Q: The target is arsenate reductase from Streptomyces: MEIWINPACSKCRSALTLLDAEGADYTVRRYLEDVPSQGEIREVLERLGLEPWDITRTGEAAAGELGLKEWPRDAGSRERWIAALAEHPELIQRPIITAEDGTAVVARSEDAVRDALSRQTPDA

The starting binder is a nanobody: QVQLVETGGGLVQAGGSLRLSCAASGNIFDIFFMGWYRQAPGKQRELVAAILRGGTTRYADSVQGRFTISRDNAKNAVYLQMNSLTPEDTAVYFCNAIERAGSIDQVREDYWGQGTQVTVSS

Predicted structure:
Amino acid sequence: MEIWINPACSKCRSALTLLDAEGADYTVRRYLEDVPSQGEIREVLERLGLEPWDITRTGEAAAGELGLKEWPRDAGSRERWIAALAEHPELIQRPIITAEDGTAVVARSEDAVRDALSRQTPDA
Amino acid sequence: QVQLVETGGGLVQAGGSLRLSCAASGNIFDIFFMGWYRQAPGKQRELVAAILRGGTTRYADSVQGRFTISRDNAKNAVYLQMNSLTPEDTAVYFCNAIERAGSIDQVREDYWGQGTQVTVSS
């Protein structure tokens, strides 16, 4: 189980508190310091079952500066959105938990954290 | 809403092969995850193999190299080719599918089949 964290984010702290209370083993990625590549973002989107615009924080200054709300949200623009998230990682919605079965969730609620906890993988 | 139907279970001798199939039917929106779990008597249910819509796969260590998962996205079907079977593979095998949520604030819909028995004799 890996979790992408911004330590300043209250939802990230809440997710960590719940994981700790449940005794989960996890690793932390500080994605603003250890910035994900476009390839890593593409992979996590597949694990989420989401598109890049689904995980974009449109309230960030970078979103306004880029005019992201005006960008097309289709297959032809998918890579443009991924490139923007890699260049401006503060646009990435957090926290993101990658579960042991290889799926991921955006863990902004207790239900989402518990969904990730429920995903079992067999012996490694 | 979504119904999963497994086929292909049965009795086989050790060293033999079986192919499991599972098809989703009903009011399907977008199934992004399909997988196989198994449960042996007195044991917990465990993941055997999983495949994402894009083709990324995951296997339990105990089946790696012997089992192959594949999917047909047009049919919303998943298959498990099981080779070199041993008595330790004896279990009820369950098909699992996860539908994409409508937003990041919603928990995804999770569907299970009724299970199919696989018995491997020594």
């Amino acid at each position: 189980m890996e979790i992408w964290i911004n330590p300043a984010c209250s939802k990230c702290r809440s997710a960590l508190t719940l994981l700790d209370a449940e005794g989960a083993d996890y690793t932390v990625r500080r994605y603003l310091e250890d910035v994900p590549s476009q390839g890593e973002i593409r992979e996590v989107l597949e694990r989420l079952g989401l598109e890049p615009w689904d995980i974009t924080r449109t309230g960030e200054a970078a979103a306004g500066e880029l005019g992201l709300k005006e960008w097309p949200r289709d297959a032809g623009s998918r890579e443009r959105w991924i490139a923007a998230l890699a260049e401006h990682p503060e646009l990435i919605q957090r926290p993101i938990i990658t579960a042991e079965d290889g799926t991921a969730v955006v863990a902004r609620s207790e239900d989402a954290v518990r969904d990730a906890l429920s995903r079992q993988t067999p012996d490694a | 809403q979504v119904q999963l139907v497994e086929t292909g279970g049965g009795l086989v001798q050790a060293g033999g092969s079986l192919r499991l199939s599972c098809a989703a039917s009903g009011n399907i929106f977008d199934i992004f995850f399909m997988g196989w779990y198994r449960q042996a008597p007195g044991k917990q249910r465990e993941l055997v193999a999983a495949i994402l819509r894009g083709g990324t796969t995951r296997y339990a260590d105990s089946v790696q190299g012997r089992f192959t998962i594949s999917r047909d996205n047009a049919k919303n079907a998943v298959y498990l080719q099981m080779n070199s079977l041993t008595p330790e593979d004896t279990a009820v095998y369950f098909c699992n599918a996860i539908e994409r949520a409508g937003s990041i604030d919603q928990v995804r819909e999770d569907y299970w089949g009724q299970g199919t028995q696989v018995t491997v004799s020594s």

Where do they meet?

A: The nanobody covers the target's Glu46 to Asp54 region, its loop at Glu100 and Asp101, the following strand, and a helix bearing Asp115 and Arg119. Numbering is sequential along each chain, with no antibody scheme. All structures and outcomes here are inferred from computation rather than measured. Each step is compared with the working design, the best so far.

Q: If we introduce G55S into the binder's CDR2, should we expect an improvement?

A: No, expect no meaningful change. Glycine and serine both only graze the target's Glu46, so the hydroxyl seems to add nothing. Gly55 stays.

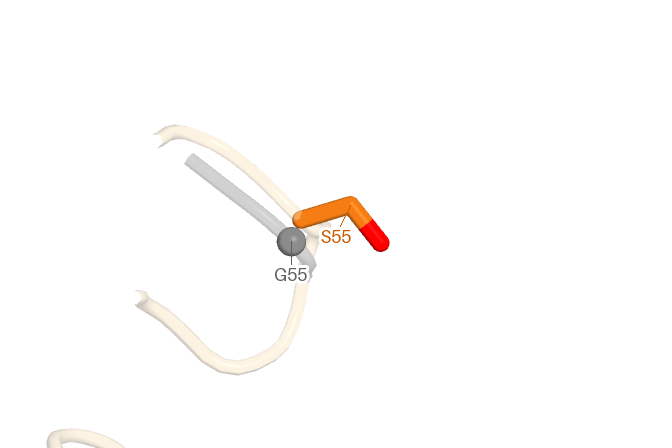
G55S, with no target residue near enough to draw; close-ups show old side chains in gray, new ones in orange and target residues in blue. Each close-up shows one of several predicted models, with close polar atoms joined by dashes; the text counts only contacts that most of the models share.

Q: Assess whether L52K in CDR2 with R108W in CDR3 damages predicted binding.

A: It does; predicted binding suffers badly, and no reliable pose emerges. Leu52 lies against the target's Glu46 and Arg47, while Arg108 hydrogen-bonds to the target's Ala104 backbone and forms a salt bridge with its Asp115. Either replacement could be responsible, and neither is kept.

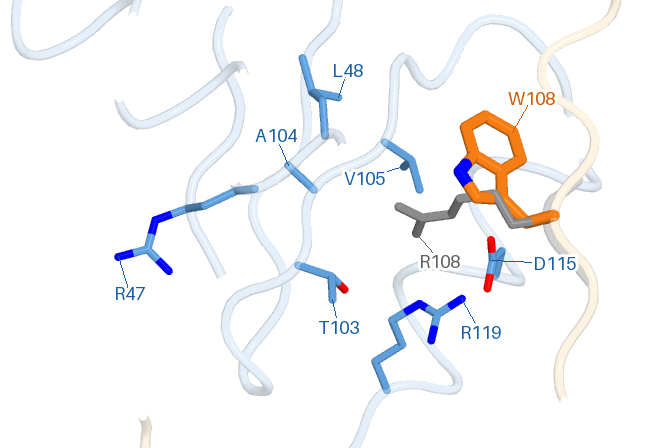
R108W overlaid on the earlier pose, near target Ala104, Asp115 and Arg119.

Q: Is R100V in CDR3 expected to be affinity-enhancing or affinity-reducing?

A: Expected to be strongly reducing, again without a dependable pose. Arg100 hydrogen-bonds to the target's Gly49 backbone and pairs with its Asp54. Valine's short, nonpolar side chain can do neither, which probably explains the loss. Arg100 stays.

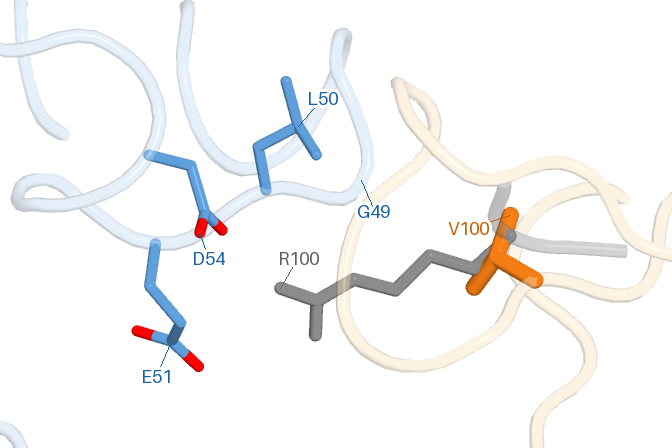
R100V overlaid on the earlier pose, near target Gly49, Glu51 and Asp54.

Q: True or false: R108S would boost the predicted affinity.

A: False; predicted affinity goes down, so it is dropped. Serine makes no lasting contact, apparently too short to reach the target's Ala104 or Asp115. Removing a positive charge from beside the target's Arg119 does not compensate.

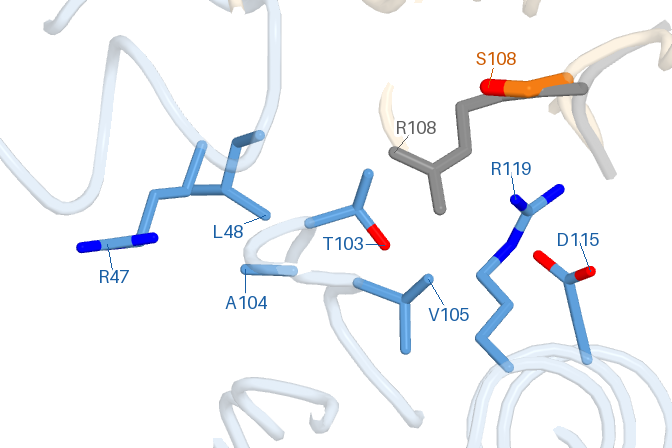
R108S near target Ala104, Asp115 and Arg119.

Q: What would you expect T56Y in CDR2 to do to binding strength, if anything?

A: Probably nothing. Thr56 hydrogen-bonds to the target's Glu46. Tyr56 makes a backbone hydrogen bond there, and also hydrogen-bonds to and rests against the target's Arg47. The extra contact brings no predicted gain, so Thr56 remains.

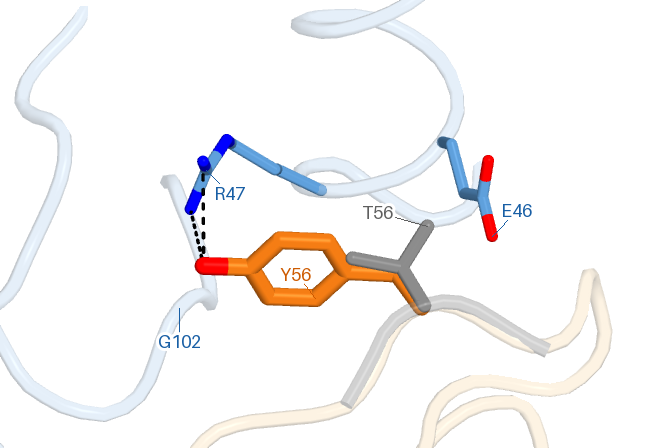
T56Y near target Glu46 and Arg47.

Q: Could R108K boost the predicted affinity?

A: No, it likely reduces binding, and is set aside. Lysine keeps the hydrogen bond to the target's Ala104 but loses the bridge to its Asp115. New packing by the binder's Gln44 and Ile104 does not make up for it. Charge alone seems insufficient; arginine's longer, forked tip may be needed to engage both partners.

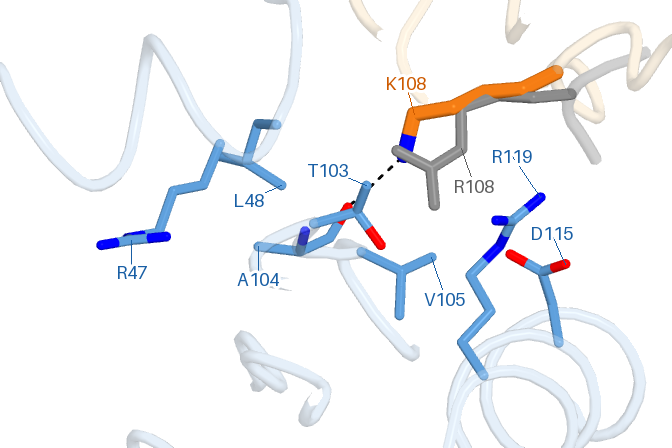
R108K near target Ala104 and Asp115.

Q: If we introduce T56N and R108K together, should we expect an improvement?

A: No, expect a decline. Asn56 gives up the hydrogen bond to the target's Glu46 and merely brushes its Glu43 and Arg47. Lys108 bonds to the target's backbone at Leu48 and Ala104 but still misses Asp115. Since R108K alone is unfavorable, the effect of T56N is unclear. Both are discarded.

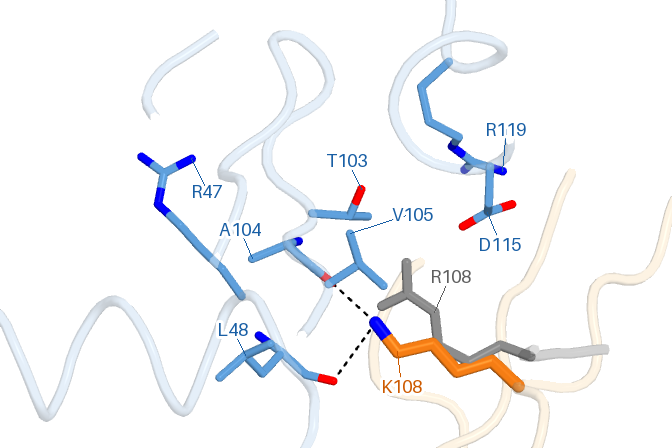
R108K, from the paired replacement, near target Leu48, Ala104 and Asp115.

Q: Assess whether I104K with R108D, both in CDR3, damages predicted binding.

A: It does; predicted binding falls sharply, with no trustworthy pose. Lysine puts a charge where Ile104 nestles against the target's Leu50, Asp54 and Val106, and aspartate would face the like-charged target Asp115. Both are plausible causes, and neither is retained.

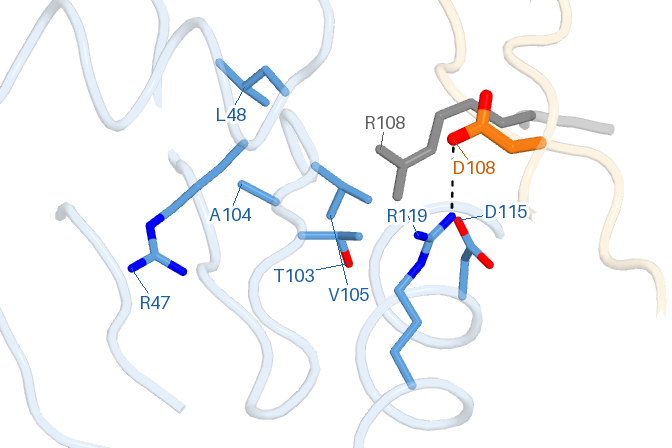
R108D near target Ala104, Asp115 and Arg119.

Q: Is R58N in CDR2 expected to be affinity-enhancing or affinity-reducing?

A: Expected to be enhancing. Arg58 leans on the target's Glu100 and hydrogen-bonds to its backbone, whereas Asn58 bonds to the backbone of both Glu100 and Asp101. A compact amide seems to fit this loop better, despite the loop's negative charge. R58N enters the working design.

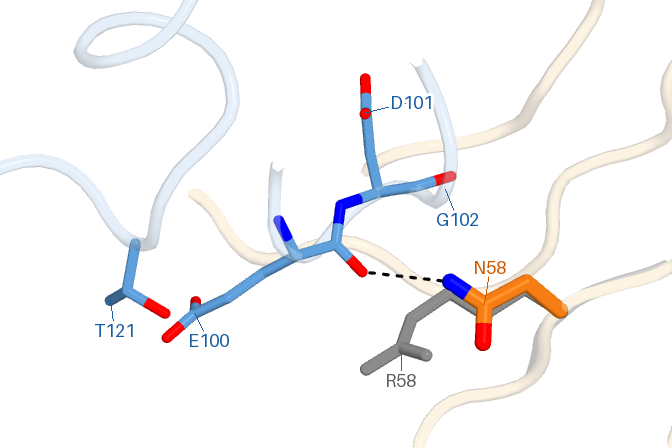
R58N near target Glu100 and Asp101.

Q: True or false: T56V, R100W and V107T together would boost the predicted affinity.

A: False; predicted affinity drops steeply. Val56 trades a hydrogen bond to the target's Glu46 for simple packing. Trp100 keeps the bond to the target's Gly49 and adds contact with its Leu50, but brings no positive charge to this acidic neighborhood. CDR3 position 107 has no steady contact either way. The blame cannot be divided, and all are dropped.

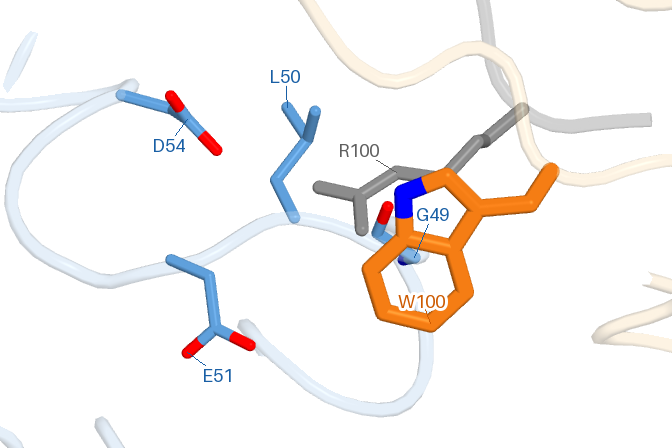
R100W near target Gly49, Leu50, Glu51 and Asp54.

Q: What would you expect L52F with V107P to do to binding strength?

A: Probably strengthen it. Phe52 keeps leucine's contacts with the target's Glu46 and Arg47 and extends to its Gly102 and Thr103, so the ring may fill the space between helix and strand. Pro107, like valine, makes no steady contact, but could stiffen CDR3. Their effects are not separated, and both join the working design.

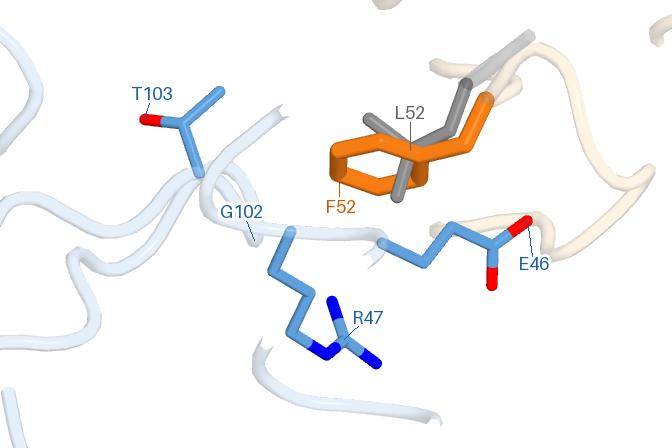
L52F near target Glu46, Arg47, Gly102 and Thr103.

Q: Could R53H and G54R in CDR2, with D110S in CDR3, boost the predicted affinity?

A: Yes, they likely boost binding, and all are carried forward. His53 packs against the target's Glu46, which Arg53 only skims. Arg54 keeps glycine's backbone bond to Glu46 and rests on it and on the target's Arg78, despite the latter's like charge. Ser110 gives up a salt bridge to the target's Arg119.

Elsewhere, the binder's Thr56 gains a backbone bond to Glu46, and its framework Tyr37 and Arg45 meet the target's Pro122 as Gln44 leaves it. A closer fit around Glu46 may help, but no single replacement can be credited.

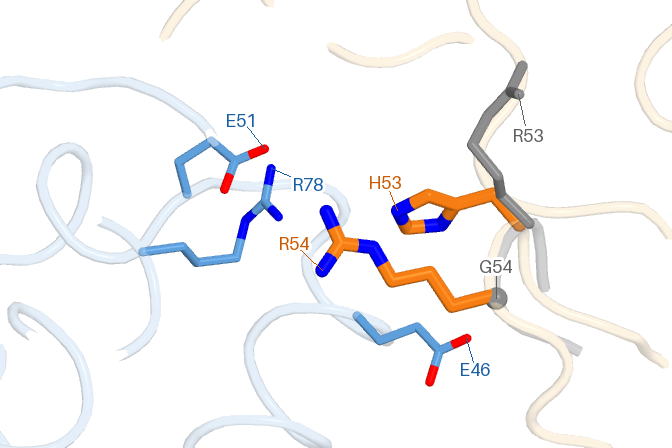
G54R and R53H near target Glu46, Glu51 and Arg78.

Q: If we introduce D30G into CDR1, should we expect an improvement?

A: No, expect no meaningful change. Neither residue holds a contact with the target. The binder's Phe33 and Arg45 slip off the target's Asp101 and Pro122, respectively, at no evident cost. Asp30 stays.

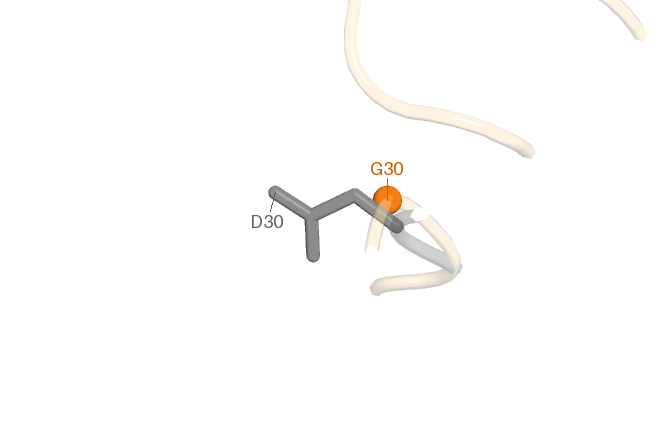
D30G, with no target residue near enough to draw.

Q: Assess whether I98V, I104P and E109P, all in CDR3, damage predicted binding.

A: They do; predicted binding suffers, so none is kept. The shorter Val98 scarcely reaches the target's Arg119, which Ile98 packs against. Position 104 shifts from the target's Val106 to its Leu50 and Asp54. Position 109 has no steady contact before or after, though proline could distort the loop.

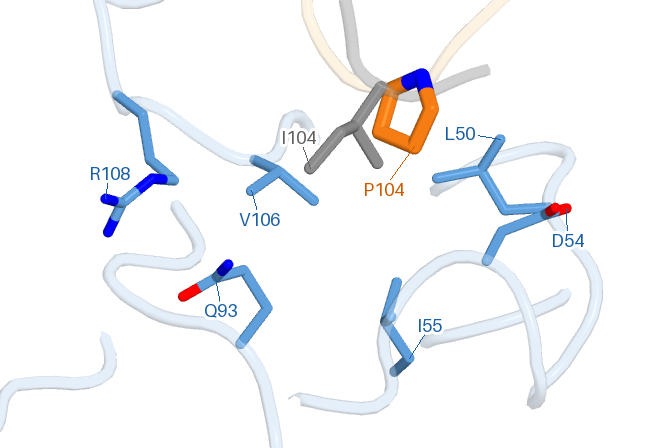
I104P near target Leu50, Asp54 and Val106.

Q: Is I28T in CDR1 with I104P expected to be affinity-enhancing or affinity-reducing?

A: Expected to be neither, so the working design stands. Position 28 makes no lasting contact either way. Pro104 shifts as before, and the binder's Arg100 loses the salt bridge it now has with the target's Glu51. Proline seems tolerable here, which points toward I98V or E109P in the previous decline.

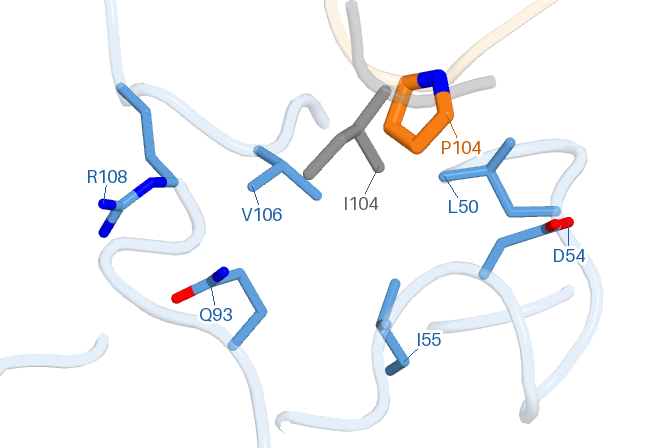
I104P, from the variant with I28T, near target Leu50, Asp54 and Val106.

Q: True or false: S103Y in CDR3 would boost the predicted affinity.

A: False; predicted affinity goes down, and Ser103 stays. Serine just grazes the target's Leu50, and tyrosine finds no steady partner. The binder's Arg45 leaves the target's Pro122, but that also happens harmlessly with D30G, so the contacts do not explain the decline.

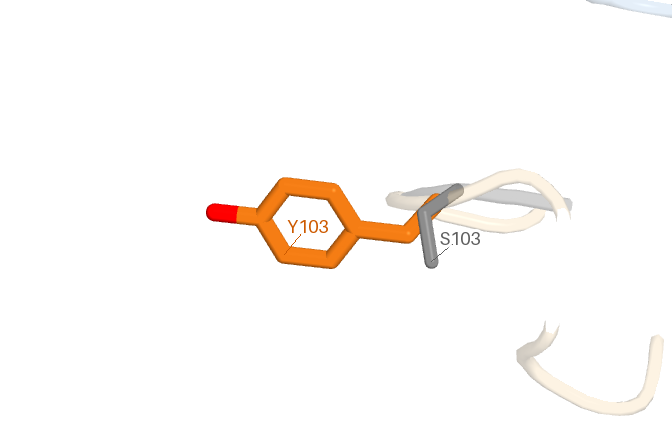
S103Y, with no target residue near enough to draw.

Q: Which design is best overall?

A: The one carrying L52F, R53H, G54R, R58N, V107P and D110S. It is predicted to bind far better than the start, with a confidently modelled interface.

Its sequence is: QVQLVETGGGLVQAGGSLRLSCAASGNIFDIFFMGWYRQAPGKQRELVAAIFHRGTTNYADSVQGRFTISRDNAKNAVYLQMNSLTPEDTAVYFCNAIERAGSIDQPRESYWGQGTQVTVSS

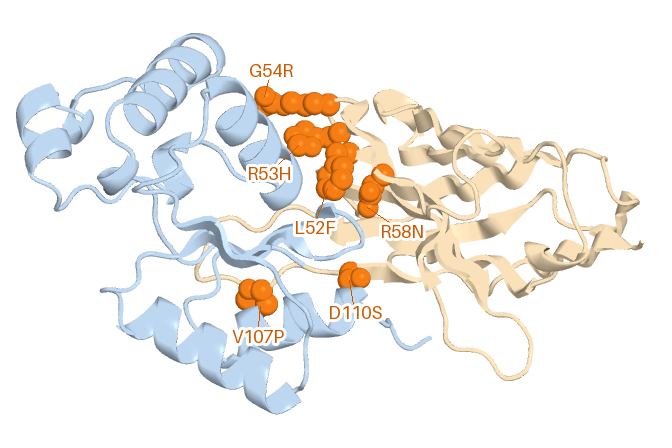
The final complex, with the target pale blue, the binder pale orange and side chains differing from the start as orange spheres.

Q: What does this target want from a binder?

A: The predictions favor two CDR3 arginines: Arg100 at the target's Gly49 and the acidic residues nearby, and Arg108 joining the target's Ala104 backbone to its Asp115. Every variant replacing either is predicted to bind worse, even with lysine at 108.

In CDR2, they favor a small amide at 58 for the target's Glu100 and Asp101 backbone, and a hydrogen-bonding residue at 56. An aromatic ring at 52, and His53 and Arg54 against the target's Glu46, also look favorable, though only as parts of combinations.

Nonpolar side chains appear to suit binder positions 98 and 104, facing the target's Arg119 and Val106. The predictions argue against tyrosine at 103 and, less certainly, lysine at 52 or 104, and show little to gain from replacements at 28, 30 or 55.